# Fitting a nanobody to a dinitrogenase iron-molybdenum cofactor biosynthesis domain

The site on this dinitrogenase iron-molybdenum cofactor biosynthesis domain-containing protein posed a mixed chemical problem. Hydrophobic side chains lay among charged residues and loops with exposed backbone, and a binder had to cover the greasy parts without stranding the polar groups that it cut off from water.

The target sequence: MAKKIIIPVENQNGLEAKLAGHFGRAPYFAVIEMEENGELVSLKTVANFDEHFGGRGHAHDNILSEKPDIIIVYGMGPRGLASMAEAGVLVLKAQGNTVQEVLAAFRENKLEVIAEGCDHGHHCH

The starting nanobody (VHH): QVQLVESGGALVQPGGSLRLSCAASGFTVSRAWIRWYRQAPGKEREWVAGMNIVTGSPSYEDSVKGRFTISRDDARNTVYLQMNSLKPEDTAVYYCNVAFARSYWGQGTQVTVSS

Co-folded model of the target and the binder:
Amino acid sequence: MAKKIIIPVENQNGLEAKLAGHFGRAPYFAVIEMEENGELVSLKTVANFDEHFGGRGHAHDNILSEKPDIIIVYGMGPRGLASMAEAGVLVLKAQGNTVQEVLAAFRENKLEVIAEGCDHGHHCH
Amino acid sequence: QVQLVESGGALVQPGGSLRLSCAASGFTVSRAWIRWYRQAPGKEREWVAGMNIVTGSPSYEDSVKGRFTISRDDARNTVYLQMNSLKPEDTAVYYCNVAFARSYWGQGTQVTVSS
Repeated sequence: MAKKIIIPVENQNGLEAKLAGHFGRAPYFAVIEMEENGELVSLKTVANFDEHFGGRGHAHDNILSEKPDIIIVYGMGPRGLASMAEAGVLVLKAQGNTVQEVLAAFRENKLEVIAEGCDHGHHCH
Repeated sequence: QVQLVESGGALVQPGGSLRLSCAASGFTVSRAWIRWYRQAPGKEREWVAGMNIVTGSPSYEDSVKGRFTISRDDARNTVYLQMNSLKPEDTAVYYCNVAFARSYWGQGTQVTVSS
């Protein structure tokens, strides 16, 4: 069964699109479906609805309507992380500059979880 | 409530084998990103192995490739790390890490490789 991955991007260049620096202010999102064999079933780009209706800081709510399993970003604020956790969405820290590079790192298990809780080797406190 | 309980750590001789287990409750391991980390005394915690959440494909730190195998038993909701050809440099506390919206850690299990 395919998993849905969402990556905030600066443009509509598919796999070559550069990641946006901030999830909530990204002009676009790449919406990717990946099969269990690692192949991409689909890749589409959607505009950030939040900038159209002035709902600043609510991009994460709008993107949750796409029902993602995973979001890959350089960073996300605490309210966004809480919303993703409530929705059961895994948030990973991006490595790489383009969608293609980030997906390669993802396939190699190189990406780290962006977690609200501290666990820098101190998980036991 | 999410809980992870590692077990299987022991004192073994160089060249020996050991299987670590990470029993999970409060979530389903098949829906989570599963990893093993280790931390030797005086060193930073390092990633050892992981299973891709989408493909299930394992990946390993270079120093353990060919010796360690990560696996998952969905019926028992348990993650494993099979460790073969153990070396003194594998001595560490081993931690199970799973992520399902949030990251969860076990308390660790001690592996000591010494003659």

All structures and changes in binding here came from computation, and none from measurement. Numbering is sequential along each chain and follows no antibody scheme. Each mutant was built on the baseline, meaning the best binder up to that point, and compared with it.

## The CDR1 region and CDR3

Per the model, binding after Arg35Trp moved sharply downward. The binder's Arg35 had formed a salt bridge with target Glu112 and a hydrogen bond to the backbone of target Leu111. With tryptophan there, no reliable bound arrangement emerged. A bulky, rigid ring was presumably hard to fit into this polar spot, and Arg35 stayed.

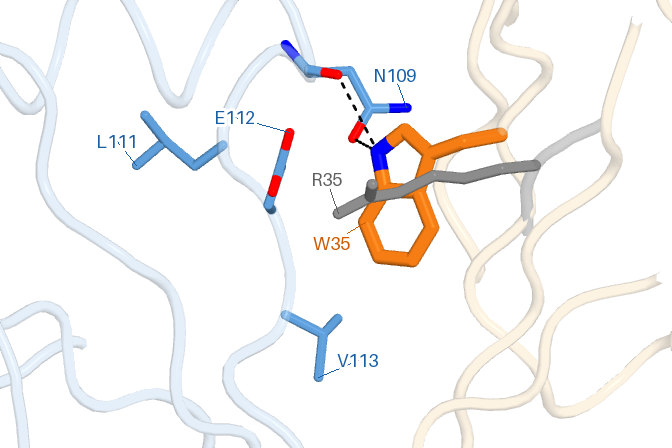
Arg35Trp near target Leu111 and Glu112, with the old side chain in gray, the new one in orange and target residues in blue. These views use one predicted model apiece and draw its polar contacts as dashes; some don't hold up in repeat predictions, and the text doesn't count them.

There was reason to expect that Phe100Thr made binding stronger. The CDR3 phenylalanine had only grazed target Gly88 and Leu90, and threonine just brushed Leu90. The contacts did not explain the gain, though shedding a large hydrophobic ring with little to bury against may have helped. Thr100 entered the baseline.

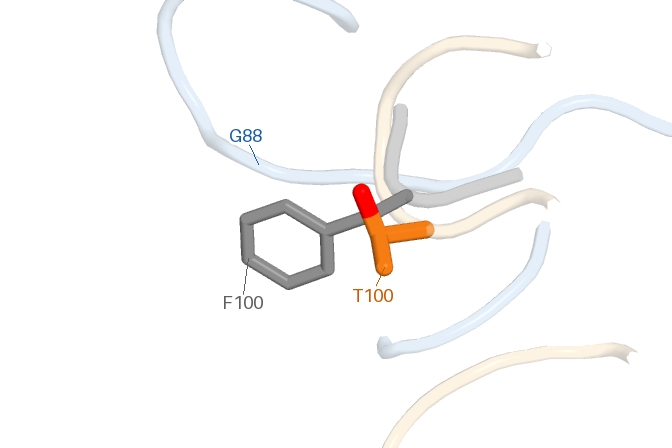
Phe100Thr beside target Gly88.

Introducing Arg31Gly gave a predicted improvement in binding. Neither residue made lasting contact with the target, but the binder's Trp33 gained packing and a backbone hydrogen bond with target Leu111, and its Asn52 settled against target Phe106. The effect looked indirect, perhaps because glycine let CDR1 relax into a better fit. Gly31 was kept.

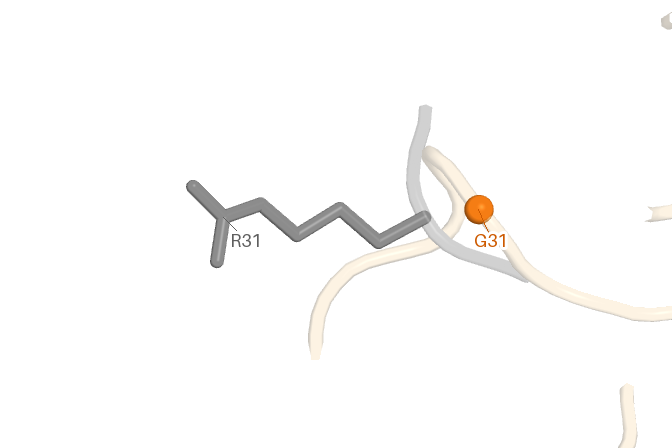
Arg31Gly, with no target residue close enough to draw.

## The hydrophobic patch and its polar border

When Trp33Tyr, Ile53Pro and Ala101Gly were modeled together, the complex was stabilized. Like the tryptophan, Tyr33 lay against target Leu90, Leu92, Asn109 and Leu111 and hydrogen-bonded to the Leu111 backbone. It traded contact with target Phe106 for Val113 and also bonded to the Asn109 backbone. Pro53 retained the isoleucine's contact with Phe106 and added Leu90.

Gly101 gave up the alanine's packing against target Ala85 and Gly88, while the binder's Arg102 gained a hydrogen bond to the Ala85 backbone. Tyrosine's ring and hydroxyl seemed well suited to a greasy surface edged with backbone, but no single mutation could take the credit. All three were carried forward.

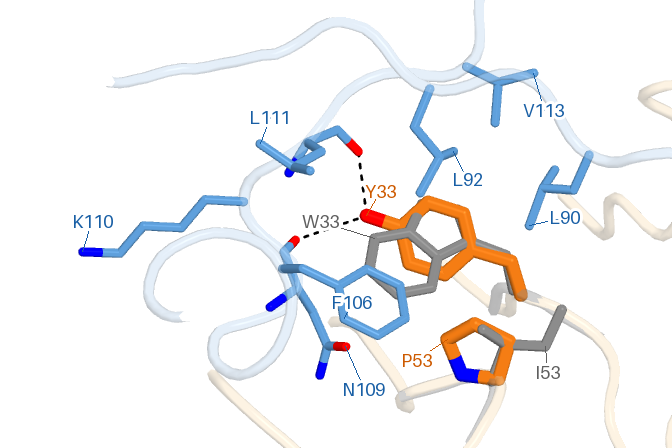
Trp33Tyr and Ile53Pro among target Leu90, Leu92, Phe106, Asn109 and Leu111.

Evaluated next, Pro53Thr was predicted to bind much more weakly than the baseline. Threonine still touched target Phe106 but exchanged Leu90 for Ile70, and the binder's Arg102 lost its bond to target Ala85. A hydroxyl probably suited this nonpolar spot poorly, and proline's restraint on the loop was gone too. Pro53 remained.

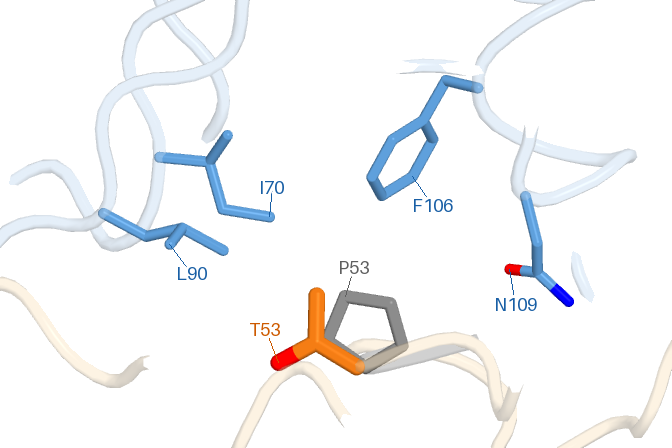
Pro53Thr near target Ile70, Leu90 and Phe106.

With Arg35Lys, the modeled binder held the target about as firmly. Lysine, also long and positively charged, preserved the salt bridge to target Glu112, so arginine's guanidinium group appeared dispensable. With nothing gained, the baseline kept Arg35.

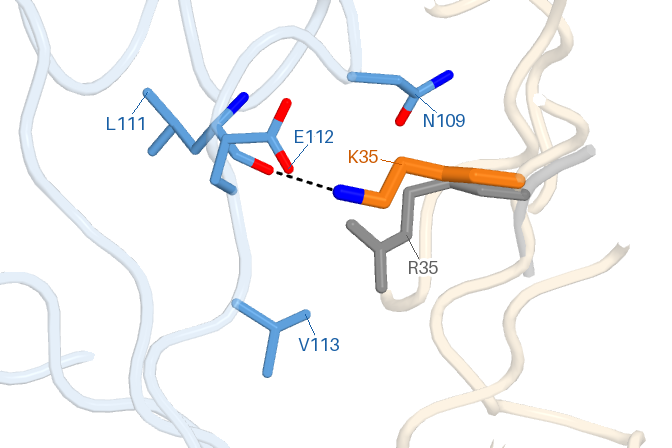
Arg35Lys facing target Glu112.

Per the model, binding after Met51Thr and Val54Met fell steeply. Thr51 formed a backbone hydrogen bond to target Asn109, which the methionine had scarcely reached. Met54 kept the valine's contacts with target Lys3, Met34 and Phe106 and extended to Ile5. However, the binder's Tyr33 lost its packing against target Leu111 and its bond to the Asn109 backbone, though it still bonded to that residue, and the binder's Asn52 lost its packing against Phe106. The added contacts may have come at the cost of the central fit. Either mutation could have been responsible, and both were dropped.

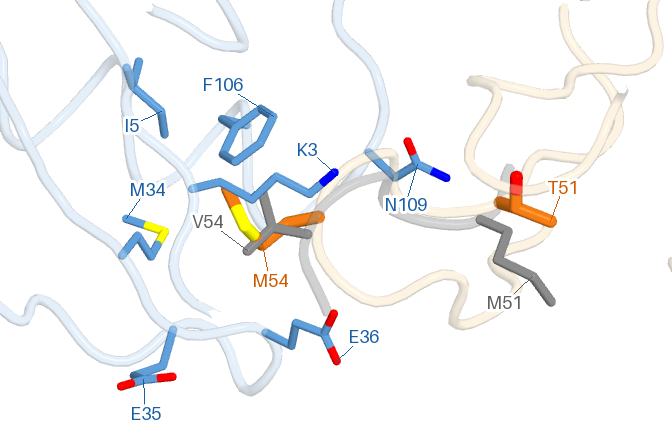
Met51Thr and Val54Met with target Lys3, Ile5, Met34, Phe106 and Asn109.

There was reason to expect that Pro53Trp made binding far weaker. The indole lay against target Lys3, Asp69 and Ile70 instead of Leu90 and Phe106, and the binder's Tyr33 lost packing with target Asn109 and Leu111. Taken with the threonine result, this suggested that position 53 needed a side chain both nonpolar and modest in size. Proline was retained.

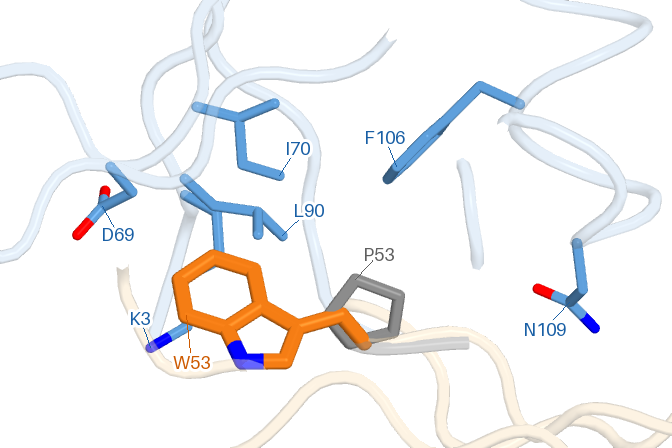
Pro53Trp among target Lys3, Asp69, Ile70, Leu90 and Phe106.

## Around the target's Asn109 to Val113 loop

Introducing Arg35His produced no real shift in predicted binding. Histidine only skimmed target Asn109 and Leu111. The salt bridge to target Glu112 vanished, as did the hydrogen bond from the binder's Tyr37 to that glutamate, while the binder's Ser59 gained contact with Asn109. The bridge was apparently not essential, perhaps because exposed charges are well satisfied by water. The baseline was unchanged.

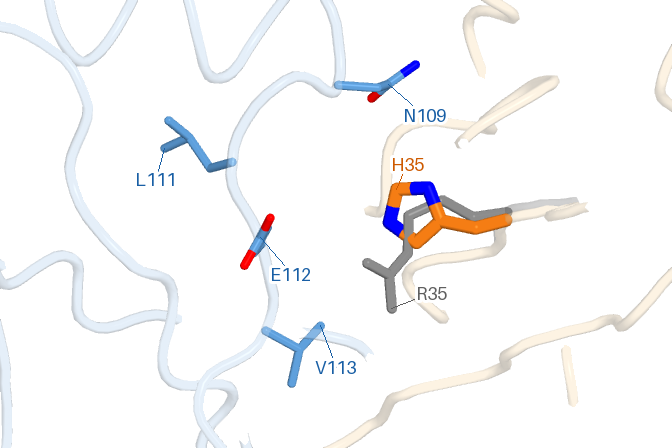
Arg35His near target Asn109, Leu111 and Glu112.

When Ser57Gly was modeled, the complex was essentially unaffected. This position bonded to target Asn109 through its own backbone, which glycine could do equally well. The binder's Pro53 picked up contacts with target Lys3 and Ile70 to no evident benefit, and Ser57 stayed.

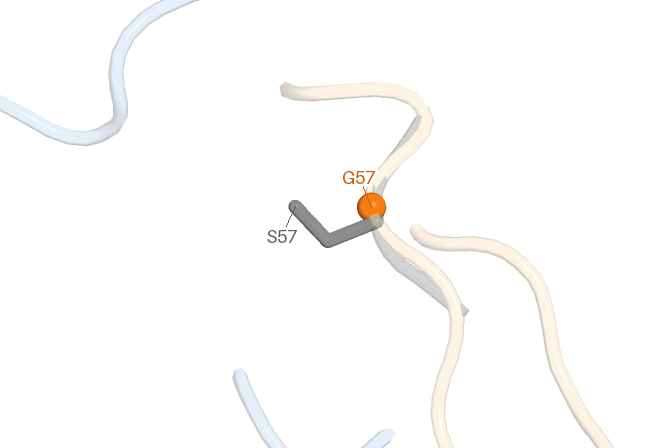
Ser57Gly, with no target residue within drawing range.

On evaluation, Arg35Glu was predicted to bind far more weakly than the baseline, and it was discarded. Where arginine had paired with target Glu112, the mutant yielded no trustworthy complex. Repulsion between carboxylates was the likely cause. Since histidine had been tolerated, opposing the target's charge seemed much costlier than leaving it unpaired.

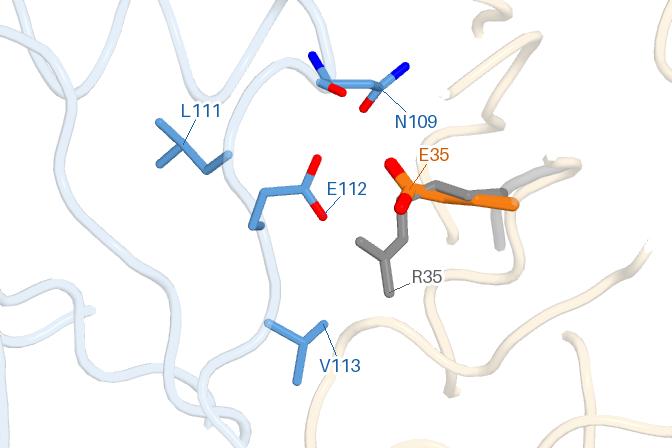
Arg35Glu laid onto the baseline's pose, near target Leu111 and Glu112.

With Ala99Arg, the binder was predicted to hold the target about as firmly. Arginine kept the alanine's contact with target Val113, reached Leu90 and hydrogen-bonded to the backbone of the terminal His125. The binder also shifted on the target, and its Tyr33 lost packing with target Leu92 and Asn109, along with its bond to the Asn109 backbone. Gains and losses may have canceled, and Ala99 was retained.

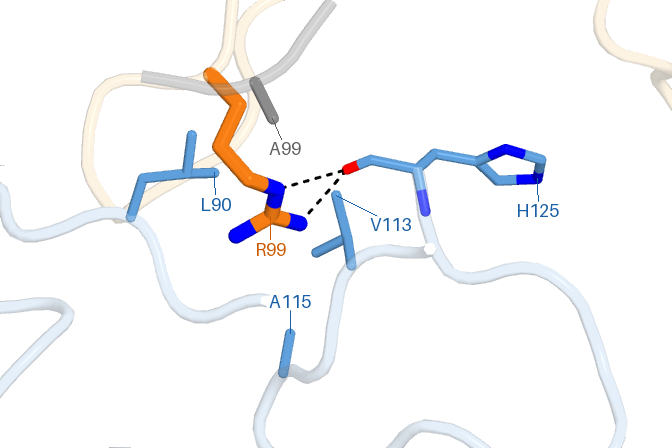
Ala99Arg with target Leu90, Val113 and His125.

Per the model, binding after Arg35Asn, Ser57Thr and Gly101Asn dropped markedly. Asn35 hardly reached target Asn109, and both the salt bridge and binder Tyr37's bond to target Glu112 disappeared. Thr57 kept the backbone bond to Asn109. Asn101 leaned on target Ala85 and Gly88 and bonded to the Ala85 backbone, while the binder's Arg102 lost its hold there. The same Glu112 losses had been tolerated with His35, so they alone were an unconvincing explanation. The cause remained unresolved, and none of the three was kept.

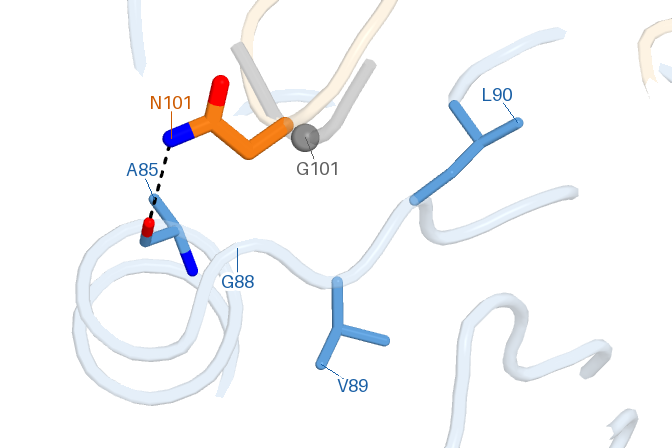
Gly101Asn beside target Ala85, Gly88, Val89 and Leu90.

There was reason to expect that Tyr33Met, Asn52Leu and Ser103Thr together made binding much weaker. Met33 only brushed the surface that tyrosine had covered and lacked its hydrogen bonds. Leu52 rested against target Phe106, Arg107 and Asn109 but lost the asparagine's bonds to Phe106 and Asn109, and the binder's Gly50 and Ser57 also let go of Asn109. Thr103, like serine, stayed at the fringe of target Val113 and Ala115. Dismantling the polar network was a plausible cause, although no mutation was isolated. The set was rejected.

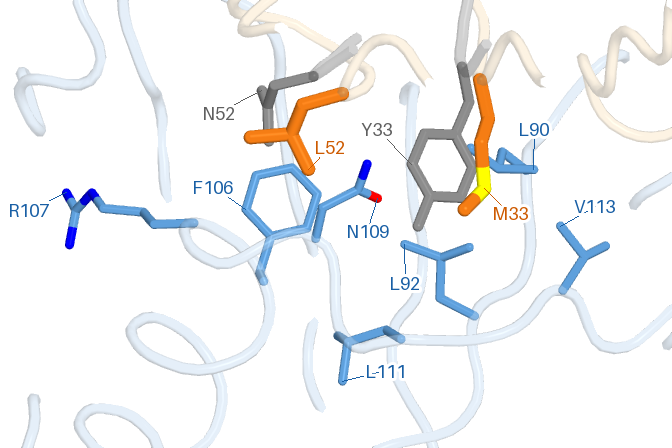
Tyr33Met and Asn52Leu near target Leu90, Leu92, Phe106, Asn109 and Leu111.

Introducing Asn52Ser alone left predicted binding about level. Serine kept a backbone bond to target Asn109 but gave up the asparagine's other contacts, including those with target Phe106. Meanwhile the binder's Tyr33 bonded to the backbone of target Lys110, and its Trp47 engaged Asn109 and Lys110, which may have compensated. Asn52 thus looked replaceable by a small polar residue, though it stayed in the baseline.

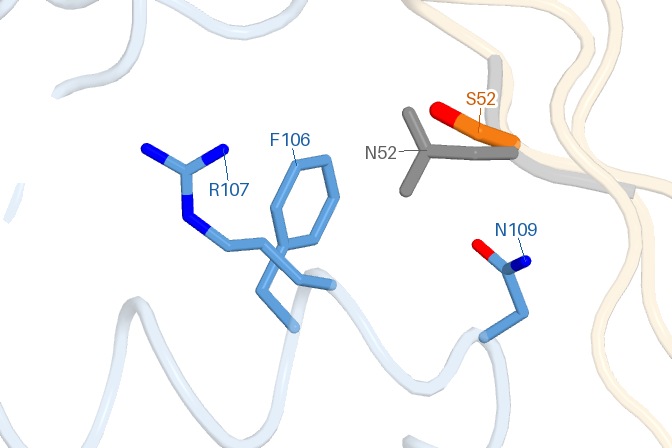
Asn52Ser near target Phe106, Arg107 and Asn109.

## The CDR2 and CDR3 flanks

When Thr55Tyr and Gly101Leu were modeled together, the complex was severely destabilized. Thr55 had rested against target Glu36, and Gly101 had lightly touched target Gly88, Val89 and Leu90. The mutant had no dependable pose from which to read contacts. Both mutations added bulk, so crowding at either site was possible, and neither was adopted.

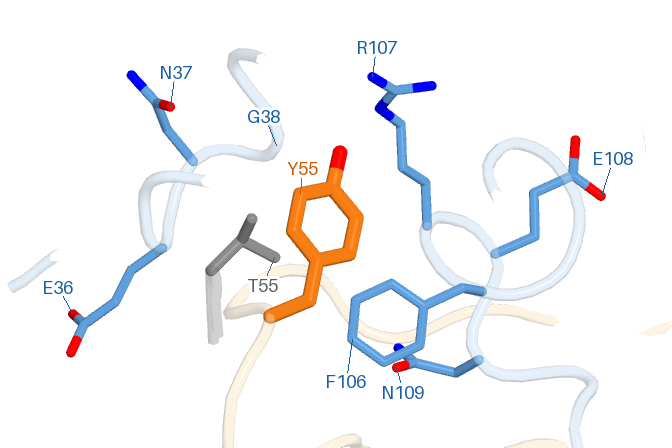
Thr55Tyr near target Glu36, Asn37 and Gly38.

Evaluated as a pair, Ser59Thr and Gly101Ser were predicted to bind more strongly than the baseline. Thr59 preserved the serine's hydrogen bonds to target Asn109 and the Glu108 backbone, and added packing against Glu108. Ser101 nestled against target Ala85, Gly88 and Val89 and bonded to the Ala85 backbone. The binder's Arg102 left Ala85 for a salt bridge with target Glu116, and its Trp47 engaged target Asn109 and Lys110.

These small hydroxyl side chains may have filled space while keeping polar groups paired. Their shares could not be separated, and Asn101 had made a similar Ala85 bond in a much poorer mutant, so that bond was no guarantee. Both mutations joined the baseline.

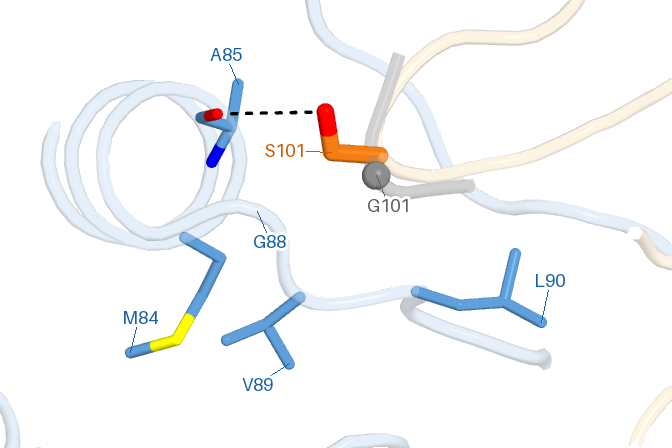
Gly101Ser against target Ala85, Gly88 and Val89.

With Val54His, the modeled binder held the target far less firmly. Valine had sat among target Lys3, Met34 and Phe106, whereas histidine gave no credible bound structure. A larger, polar ring probably fitted this mostly hydrophobic niche badly, and Val54 stayed.

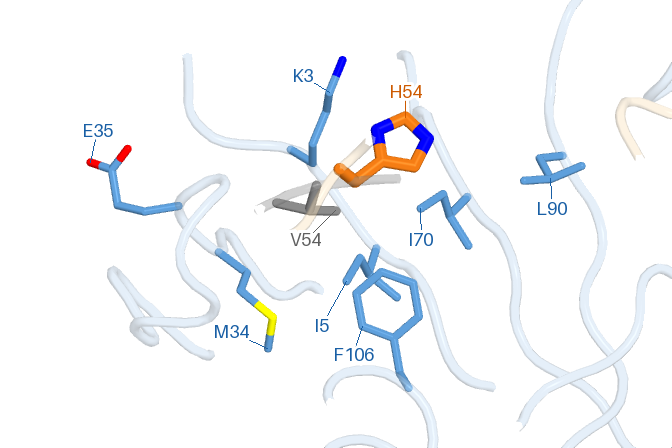
Val54His near target Lys3, Met34 and Phe106.

## What the target wanted

The best design carried Arg31Gly, Trp33Tyr, Ile53Pro, Ser59Thr, Phe100Thr and Ala101Ser, the last reached by way of glycine. It was predicted to bind far better than the starting nanobody, and its interface was modeled with confidence.

Its sequence: QVQLVESGGALVQPGGSLRLSCAASGFTVSGAYIRWYRQAPGKEREWVAGMNPVTGSPTYEDSVKGRFTISRDDARNTVYLQMNSLKPEDTAVYYCNVATSRSYWGQGTQVTVSS

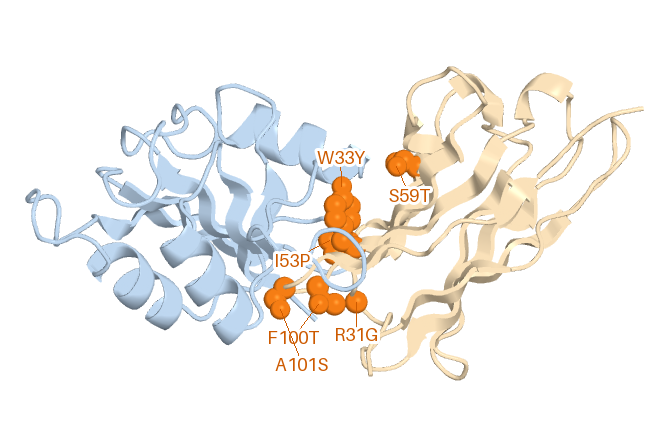
The final complex, with the target in pale blue, the binder in pale orange and side chains that differ from the start as orange spheres.

The predictions favored a central aromatic able to hydrogen-bond. The binder's Tyr33 covered target Leu90, Leu92, Leu111 and Val113 while bonding to the backbone from Asn109 to Leu111. Beside it, they favored compact nonpolar residues, with binder Pro53 and Val54 around target Phe106. Target Asn109 was the polar hub, held by binder Trp47, Asn52 and Thr59 and the backbones of Gly50 and Ser57. Serine also served at binder position 52, and glycine at 57.

Opposite target Glu112, the models accepted arginine, lysine or histidine at binder position 35. Elsewhere they favored small residues, namely Gly31, Thr100 and, as part of a pair, Ser101 beside target Ala85. The mutations to avoid on their own were glutamate or tryptophan at 35, threonine or tryptophan at 53, and histidine at 54. Added bulk at 55 and 101 and nonpolar replacements at 33 and 52 were also disfavored, though only tested in combination. Throughout, extra contacts at the edge offered no predicted benefit when the fit around Tyr33 loosened.